User: A phenylalanine sits on a short loop of serine acetyltransferase from Prevotellaceae, leading into a stretch crowded with other phenylalanines. What does this target surface want from a 76-residue minibinder?

Target: MEKQSFREFVRLVKSDLPRYAEPFWKSVLFIPGFKYTFHHRLCYYLWQKKVFFPFFVIQWLYLKHLTYTFGIQTAWTLNLPEDFVIAHFGGITFFPRECGKHIYLRQGVTVGSNGHGGMDTHPAIGDNVTFGANAIVVGGIRIGNNVIIGAGSVVTKDVPDNCVVAGVPAKIIRQL

Starting binder: MLLFLLLIYISLKEQGVDPDKFFKIAIKAFLSGKFTEEDVKEIEKMEEKAYEENKEYIDKFDEWVKKYLLPDYYNN

Backbone model:
């Protein structure tokens, strides 16, 4: 597990900010998605440094508070890749086995296992993936790069690069 | 939020970090949206000092996290 420098923490936080179109102070105070990713990244950084135990515990508890109040649940051990945006909040469960950069989540998105099992029963997510509101992605499948998952879709099979999928069950509806 | 800020202040002081200096840097970054190179270097010095004062507890930190916090993820 690679340690995260303070410079990398700052870089990652800055990479999230542009998509919210507000200055940092306003985003971290008033935009739930950015507040969550900021504190998620801080919690991860403190864990990786290992020398800030009381500070880590305080931030871990605050991250739990945000999980319960905003309804955003993901693994605090997941190193969120750069440009990770949560546009709205509520009903989000995001537990991939791996996750690429340039991720856009709306409310109600479920990414997780389709049953009991280890990490290999969770989806792998590529780069530049947009999850429409209430999209469900379950199982040990792979979502490719440059994918748009339509609102309300249920994805249970691999999705190739460069497409839009939608429906229940989801099917490719457009090539990009 | 104010309670968590106070707890952070106390925790930094206990870990050998000057909390007033830390929060001065943090407030500047909060308002401006960025850290100057000078402030980044100062944070790195604070990390070094915290390492020297707390390195004997690193294994206990890892053990505690593995025992109490990690089992909840990816195990359904």
């Amino acid at each position: 597990m690679e340690k995260q420098s303070f410079r990398e923490f700052v870089r990652l936080v800055k990479s999230d900010l542009p998509r919210y179109a507000e200055p940092f102070w306003k985003s971290v105070l008033f935009i739930p998605g950015f507040k969550y990713t900021f504190h998620h990244r801080l919690c991860y950084y403190l864990w990786q440094k290992k020398v800030f135990f009381p500070f880590f515990v305080i931030q871990w508890l605050y991250l739990k508070h945000l999980t319960y109040t905003f309804g955003i649940q993901t693994a605090w051990t997941l190193n969120l890749p750069e440009d990770f945006v949560i546009a709205h909040f509520g009903g989000i469960t995001f537990f991939p086995r791996e996750c690429g950069k340039h991720i856009y989540l709306r409310q109600g998105v479920t990414v997780g296992s389709n049953g009991h099992g280890g990490m290999d029963t969770h989806p792998a997510i590529g780069d530049n993936v947009t999850f429409g509101a209430n999209a469900i992605v379950v199982g040990g499948i792979r979502i490719g790069n440059n994918v748009i998952i339509g609102a309300g879709s249920v994805v249970t099979k691999d999705v190739p690069d460069n497409c839009v999928v939608a429906g229940v069950p989801a099917k490719i509806i457009r090539q990009l | 939020m104010l309670l968590f800020l106070l707890l952070i202040y106390i925790s930094l002081k206990e870990q050998g970090v000057d909390p007033d200096k830390f929060f001065k840097i943090a407030i500047k970054a909060f308002l401006s949206g960025k850290f100057t190179e000078e402030d980044v270097k100062e944070i790195e010095k604070m990390e070094e000092k915290a390492y020297e004062e707390n390195k004997e507890y690193i294994d206990k930190f890892d053990e505690w996290v593995k025992k109490y916090l990690l089992p909840d993820y990816y195990n359904n």

Expert: All structures and binding effects here are model predictions, so experiments might show otherwise. Each trial mutates the reference, meaning the best binder so far, and is compared with it.

User: Binder loop residue F35 rests against target F6 and V10. Is the binder improved by F35Y?

Expert: It appears so in the predictions, and Y35 enters the reference. Tyrosine keeps the ring and both partners. Binder I25 and A29 also reach that patch, while binder F30 loses some contacts, so the cause is unclear.

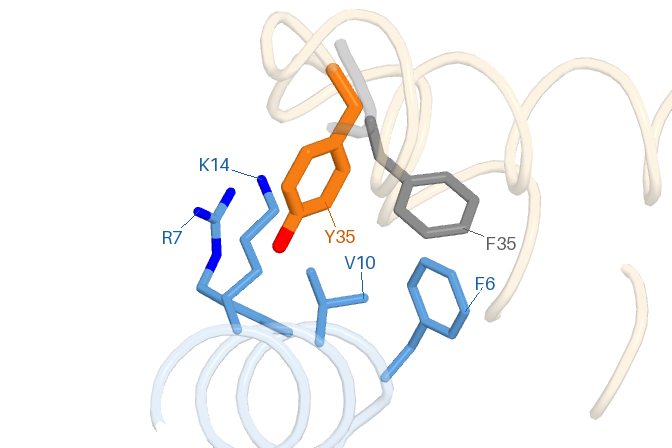
F35Y beside target F6, R7, V10 and K14, with the old side chain gray, the new one orange and target residues blue. Throughout, dashed lines are the polar contacts of just the one model drawn; the text counts only contacts that most of the models share.

User: Binder Q15 hydrogen-bonds to the backbone of target V51 and touches F52 and P54; binder Y35 meets target F6 and V10. Is Q15S/Y35I expected to increase affinity?

Expert: No, a decrease is expected. Serine keeps target F52 but bonds to the F55 backbone instead, and isoleucine loses target V10. Shorter reach at either position may be responsible.

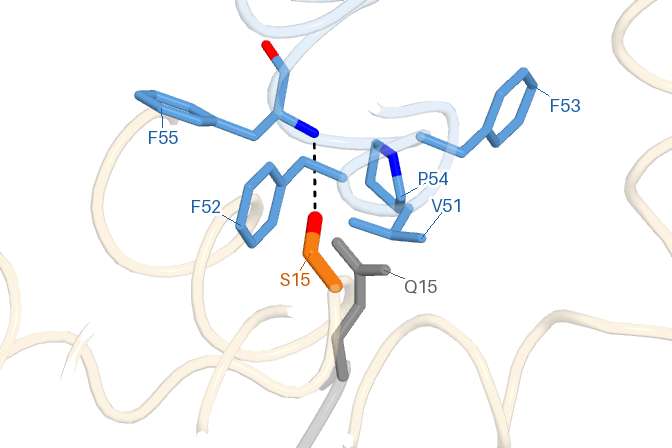
Q15S beside target V51, F52, P54 and F55.

User: Binder E47 hydrogen-bonds to target Y45 and forms a salt bridge with K49. Binder A50 touches target V51 and F52, and binder Y73 meets target K64, A75 and F95. Does E47D/A50T/Y73R make binding less effective?

Expert: Yes, predicted binding is far less effective. Aspartate and threonine retain only target V51, and arginine only A75. The lost polar bonds probably matter, but this trial cannot separate the mutations.

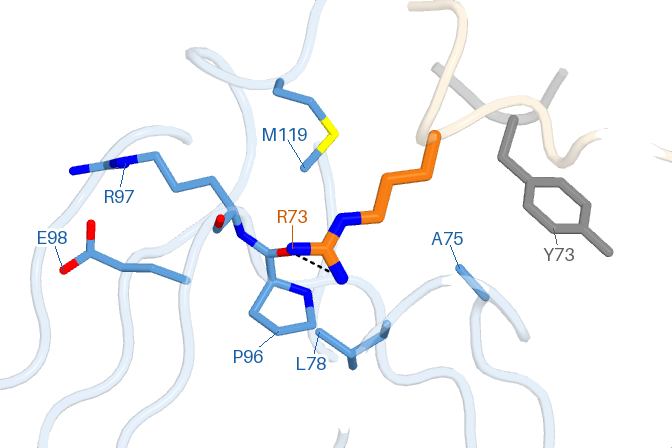
Y73R near target A75, P96 and R97, with the old binder laid onto the new pose.

User: In the binder's first helix, F4 lies against target H39, I58, Q59 and Y62; in its fourth, Y57 grazes target F53. Characterise the effect of F4Y/Y57E.

Expert: Favourable: predicted binding improves, and both mutations carry forward. Y4 keeps those contacts and hydrogen-bonds to target Q59, while E57 has no lasting contact. A hydroxyl plausibly suits this partly polar patch, though either mutation could contribute.

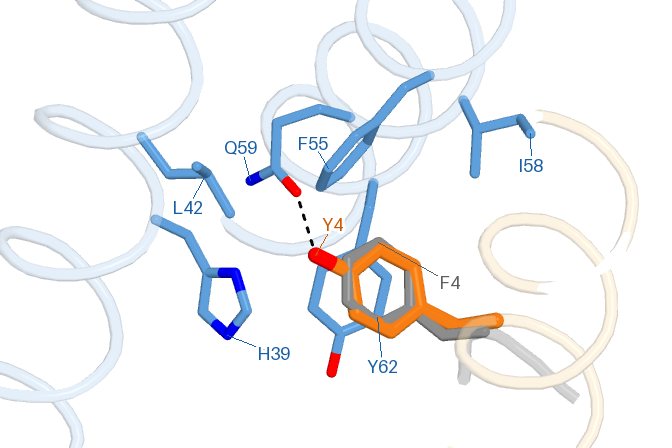
F4Y among target H39, I58, Q59 and Y62.

User: Binder E47 bonds to target Y45 and K49, binder F61 touches target F53, and binder L70 meets target W47 and W76. Does E47D/F61I/L70M reduce the binder's hold?

Expert: Yes, the modelled hold is reduced. I61 and M70 keep those partners, and M70 adds target T77. D47 loses the hydrogen bond and salt bridge, making it the likeliest cause.

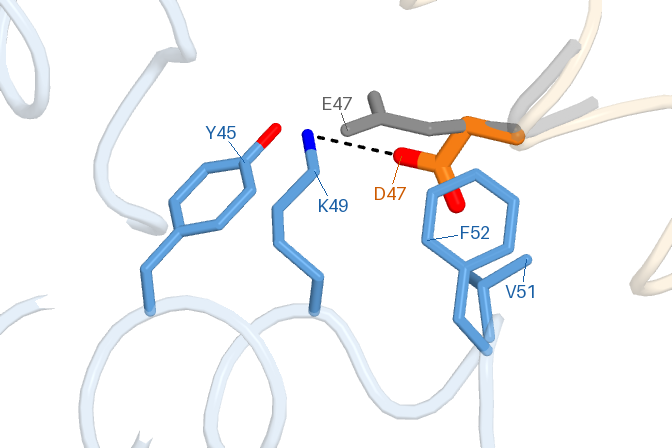
E47D beside target Y45, K49, V51 and F52.

User: Binder E14, in the first helix, has no persistent target contact. How does E14A affect the bound state?

Expert: The computed bound state is essentially unaltered, so the reference keeps E14. Alanine also finds no partner, suggesting this side chain contributes little to the interface.

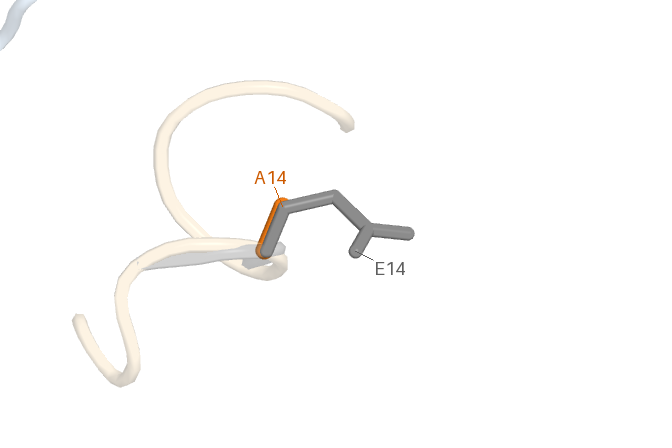
E14A, with no target residue close enough to draw.

User: Nearby, binder S11 touches target P54. Is the binder improved by S11A?

Expert: It appears not; predicted binding is about the same, and S11 stays. Alanine still meets the proline, so the hydroxyl seems dispensable.

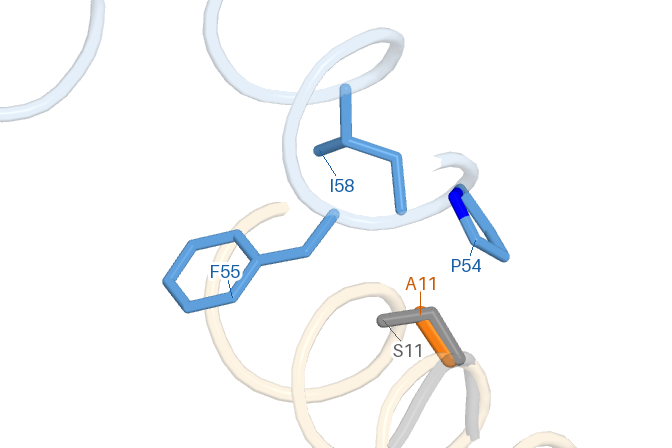
S11A beside target P54, F55 and I58.

User: F30, in the binder's second helix, nestles among target F9, V10, V13, F24 and F38. Is F30N expected to increase affinity?

Expert: No, a large decrease is expected. Asparagine retains only target F24, and the backbone of binder A29 loses its bond to target K14. A small polar amide probably cannot fill this hydrophobic pocket.

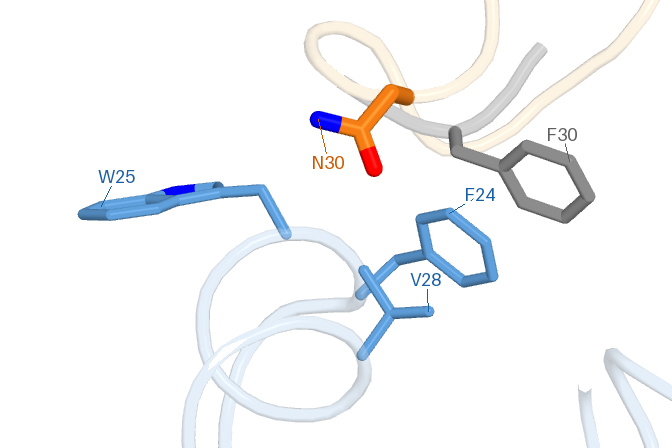
F30N near target F24, W25 and V28, with the old binder laid onto the new pose.

User: Binder L12 touches target F52, and binder E47 bonds to target Y45 and K49. Binder Y74 contacts target F95, M119 and H122 and bonds to the P96 backbone. Does L12W/E47M/Y74F make binding less effective?

Expert: Yes, far less effective in the predictions. W12 shifts to target F55, M47 keeps only target V51, and F74 only target M119. Removing the carboxylate and hydroxyl eliminates their bonds, which may explain the decline, although the bulky tryptophan could contribute.

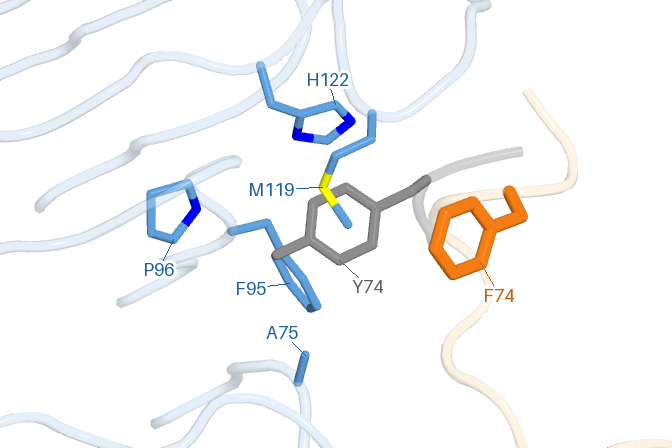
Y74F near target F95, P96, M119 and H122.

User: Binder P19 has no stable target contact, binder M46 brushes target F52, and binder I58 touches target V51. Characterise the effect of P19A/M46I/I58A.

Expert: Favourable: computed binding improves, and all three join the reference. I46 settles against target F52, A58 still touches target V51, and A19 remains off the interface. Closer packing around the target loop may help, as may alanine's preference for helices, but no mutation is isolated.

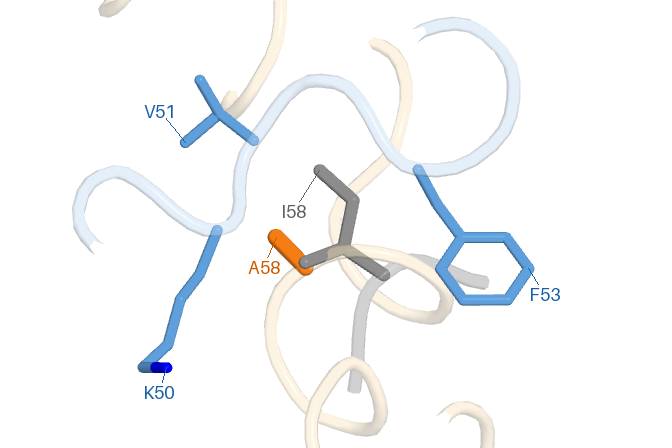
I58A beside target K50, V51 and F53.

User: A50, in the binder's third helix, sits against target V51 and F52. Does A50S loosen the hold?

Expert: Yes, the predicted hold is weaker. Serine keeps target F52 but loses V51, and binder F61 and W64 shed contacts too. A hydroxyl is probably costly to bury against these nonpolar side chains.

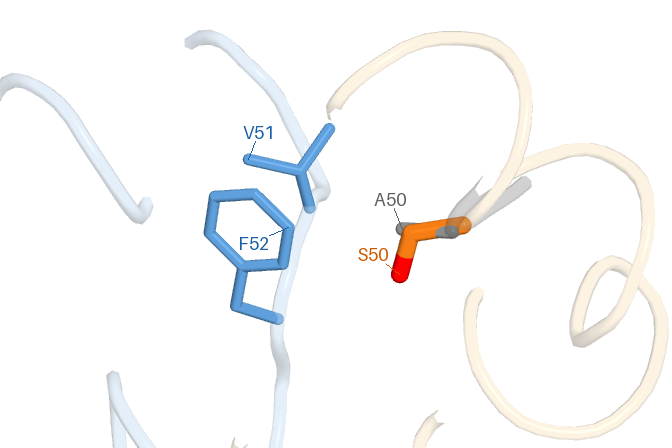
A50S beside target V51 and F52.

User: In the binder's tail, L69 touches target F56 and W60, while Y74 meets target A75, F95, P96, M119 and H122. How does L69F/Y74L affect the bound state?

Expert: It is about unchanged in the model, and the reference stands. F69 adds target F53 and V57, whereas L74 disengages. The gain may offset the loss, or neither may matter much.

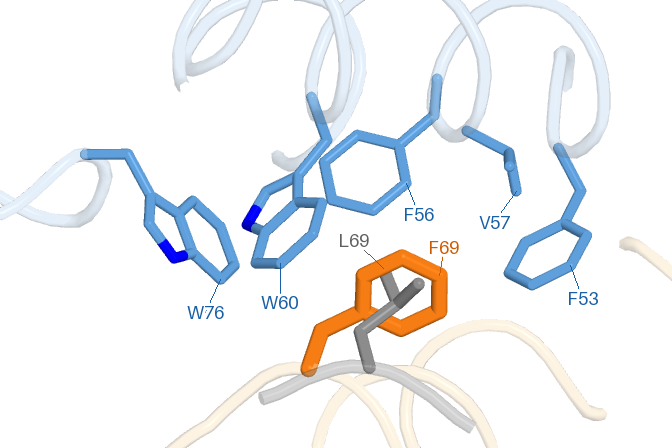
L69F among target F53, F56, V57 and W60.

User: Binder E47 bonds to target Y45 and K49 while touching V51 and F52. Is the binder improved by E47D alone?

Expert: It appears not; predicted binding worsens greatly. Aspartate still touches target V51 and F52 but loses both bonds, and binder F61 loses packing. With the same charge and one methylene fewer, it probably falls short of its polar partners.

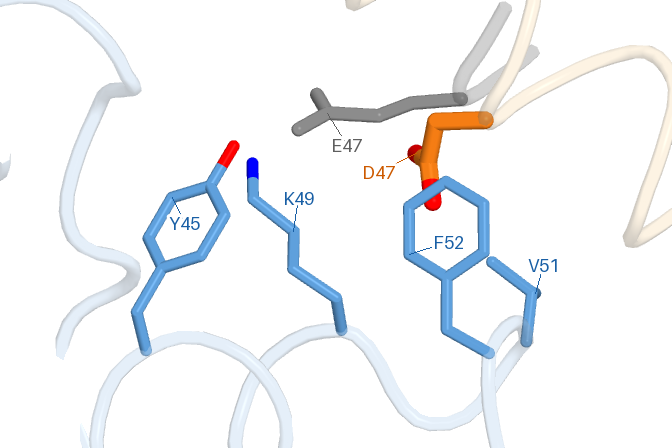
E47D near target Y45, K49, V51 and F52.

User: Binder I8 lies against target F55 and I58, and binder F22 also meets target F55. Is I8D/F22M expected to increase affinity?

Expert: No, a decrease is expected. D8 loses target I58 and bonds to target Q59, while binder Y4 loses its own bond there. M22 moves to target F52. Placing a charge on hydrophobic surface may hurt, as may removing the ring.

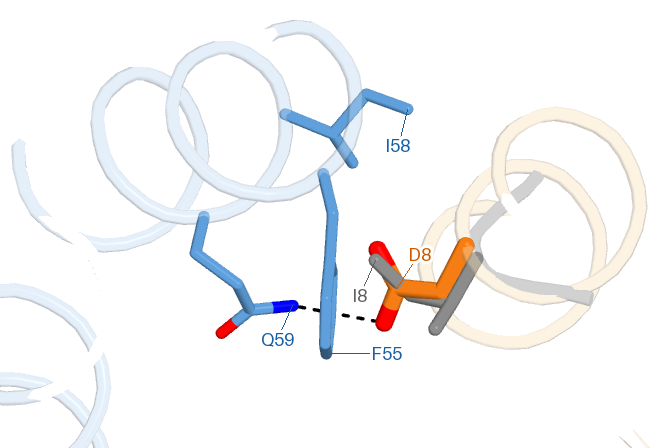
I8D beside target F55, I58 and Q59.

User: Binder Q15 bonds to the target's V51 backbone and touches P54; binder W64 rests on target F53. Does Q15W/W64M make binding less effective?

Expert: Yes, modelled binding is much poorer. W15 touches target V51, F53 and P54 without the hydrogen bond, and M64 has no lasting contact. The added bulk apparently cannot make up for the lost bond, the lost aromatic contact, or both.

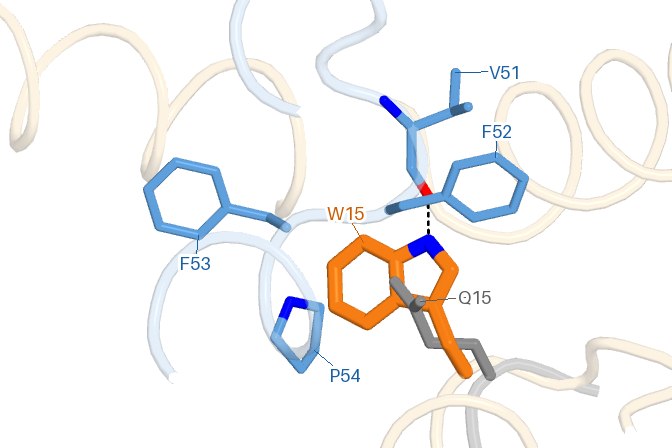
Q15W beside target V51, F52, F53 and P54.

User: Binder I8 touches target F55 and I58, and binder E47 bonds to target Y45 and K49. Characterise the effect of I8V/E47L.

Expert: Strongly unfavourable: predicted binding suffers. V8 loses target I58, and L47 touches target Y45 and V51 without either bond. This fits a need for glutamate's carboxylate, though the smaller valine may add to the loss.

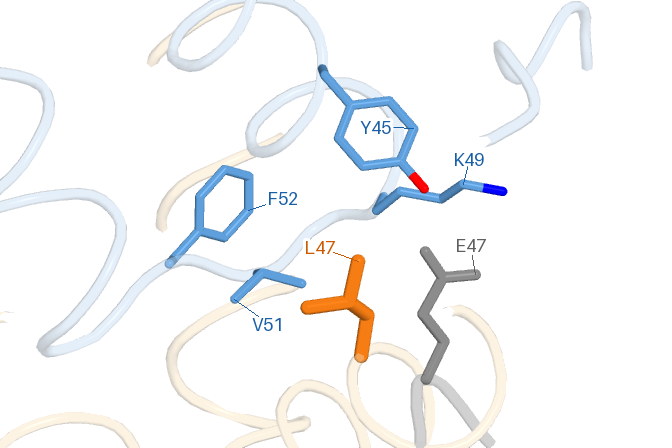
E47L beside target Y45, K49, V51 and F52.

User: Binder Q15 bonds to the target's V51 backbone. Binder A29 touches target F6 and V10, and its backbone bonds to target K14. Does Q15E/A29L reduce the hold?

Expert: Yes, the computed hold weakens. Both positions keep their packing but lose those bonds, and binder F30 slips away from target F9 and V10. Glutamate lacks glutamine's hydrogen-bond donor, and leucine may displace the neighbouring ring; either could be responsible.

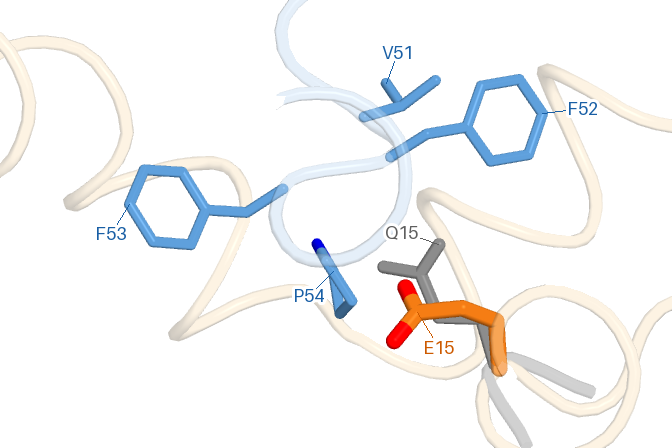
Q15E near target V51, F52, F53 and P54.

User: Binder Y51 touches target V51, binder V65 meets target F56 and W76, and binder Y74 occupies the patch around target F95 and P96. How does Y51M/V65F/Y74I affect the bound state?

Expert: It is predicted to be greatly destabilised. M51 keeps its partner, F65 adds target W60, and I74 disengages. Binder F61 and W64 also lose contacts. Since losing Y74 is tolerated alongside L69F, crowding of the fourth helix by F65 is a plausible, unproven cause.

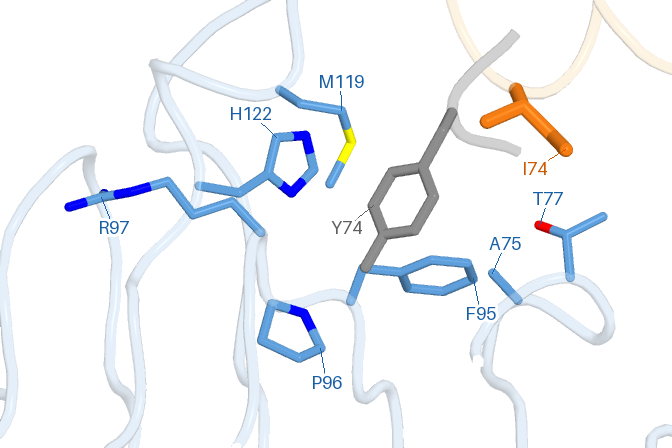
Y74I near target A75, F95, P96, M119 and H122.

User: Which design comes out best overall?

Expert: The one carrying F4Y/P19A/F35Y/M46I/Y57E/I58A. It is predicted to bind far better than the start, with a confidently modelled interface.

Final binder: MLLYLLLIYISLKEQGVDADKFFKIAIKAFLSGKYTEEDVKEIEKIEEKAYEENKEEADKFDEWVKKYLLPDYYNN

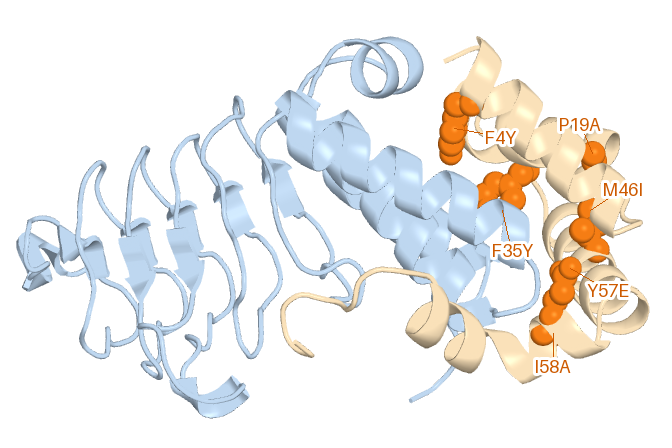
The final complex, with the target pale blue, the binder pale orange and side chains that differ from the start as orange spheres.

User: What does this target want from a binder?

Expert: The predictions favour hydrophobic packing supported by well-placed polar bonds. Single mutations give the clearest evidence. Binder position 47 wants glutamate, long enough to reach target Y45 and K49. Position 30 suits phenylalanine in the pocket around target F9 and F38, position 50 suits alanine against target V51 and F52, and position 35 prefers tyrosine to phenylalanine.

Combined mutations suggest, less firmly, keeping binder Y4 to bond with target Q59, binder Q15 to donate to the target's V51 backbone, and hydrophobic binder residues I8, I46, F61 and W64 around the phenylalanine-rich stretch. Binder positions 11 and 14 tolerate alanine.

The predictions argue against shortening or neutralising binder E47, placing small polar side chains at binder positions 30 or 50, and assuming that a larger side chain can replace a hydrogen bond.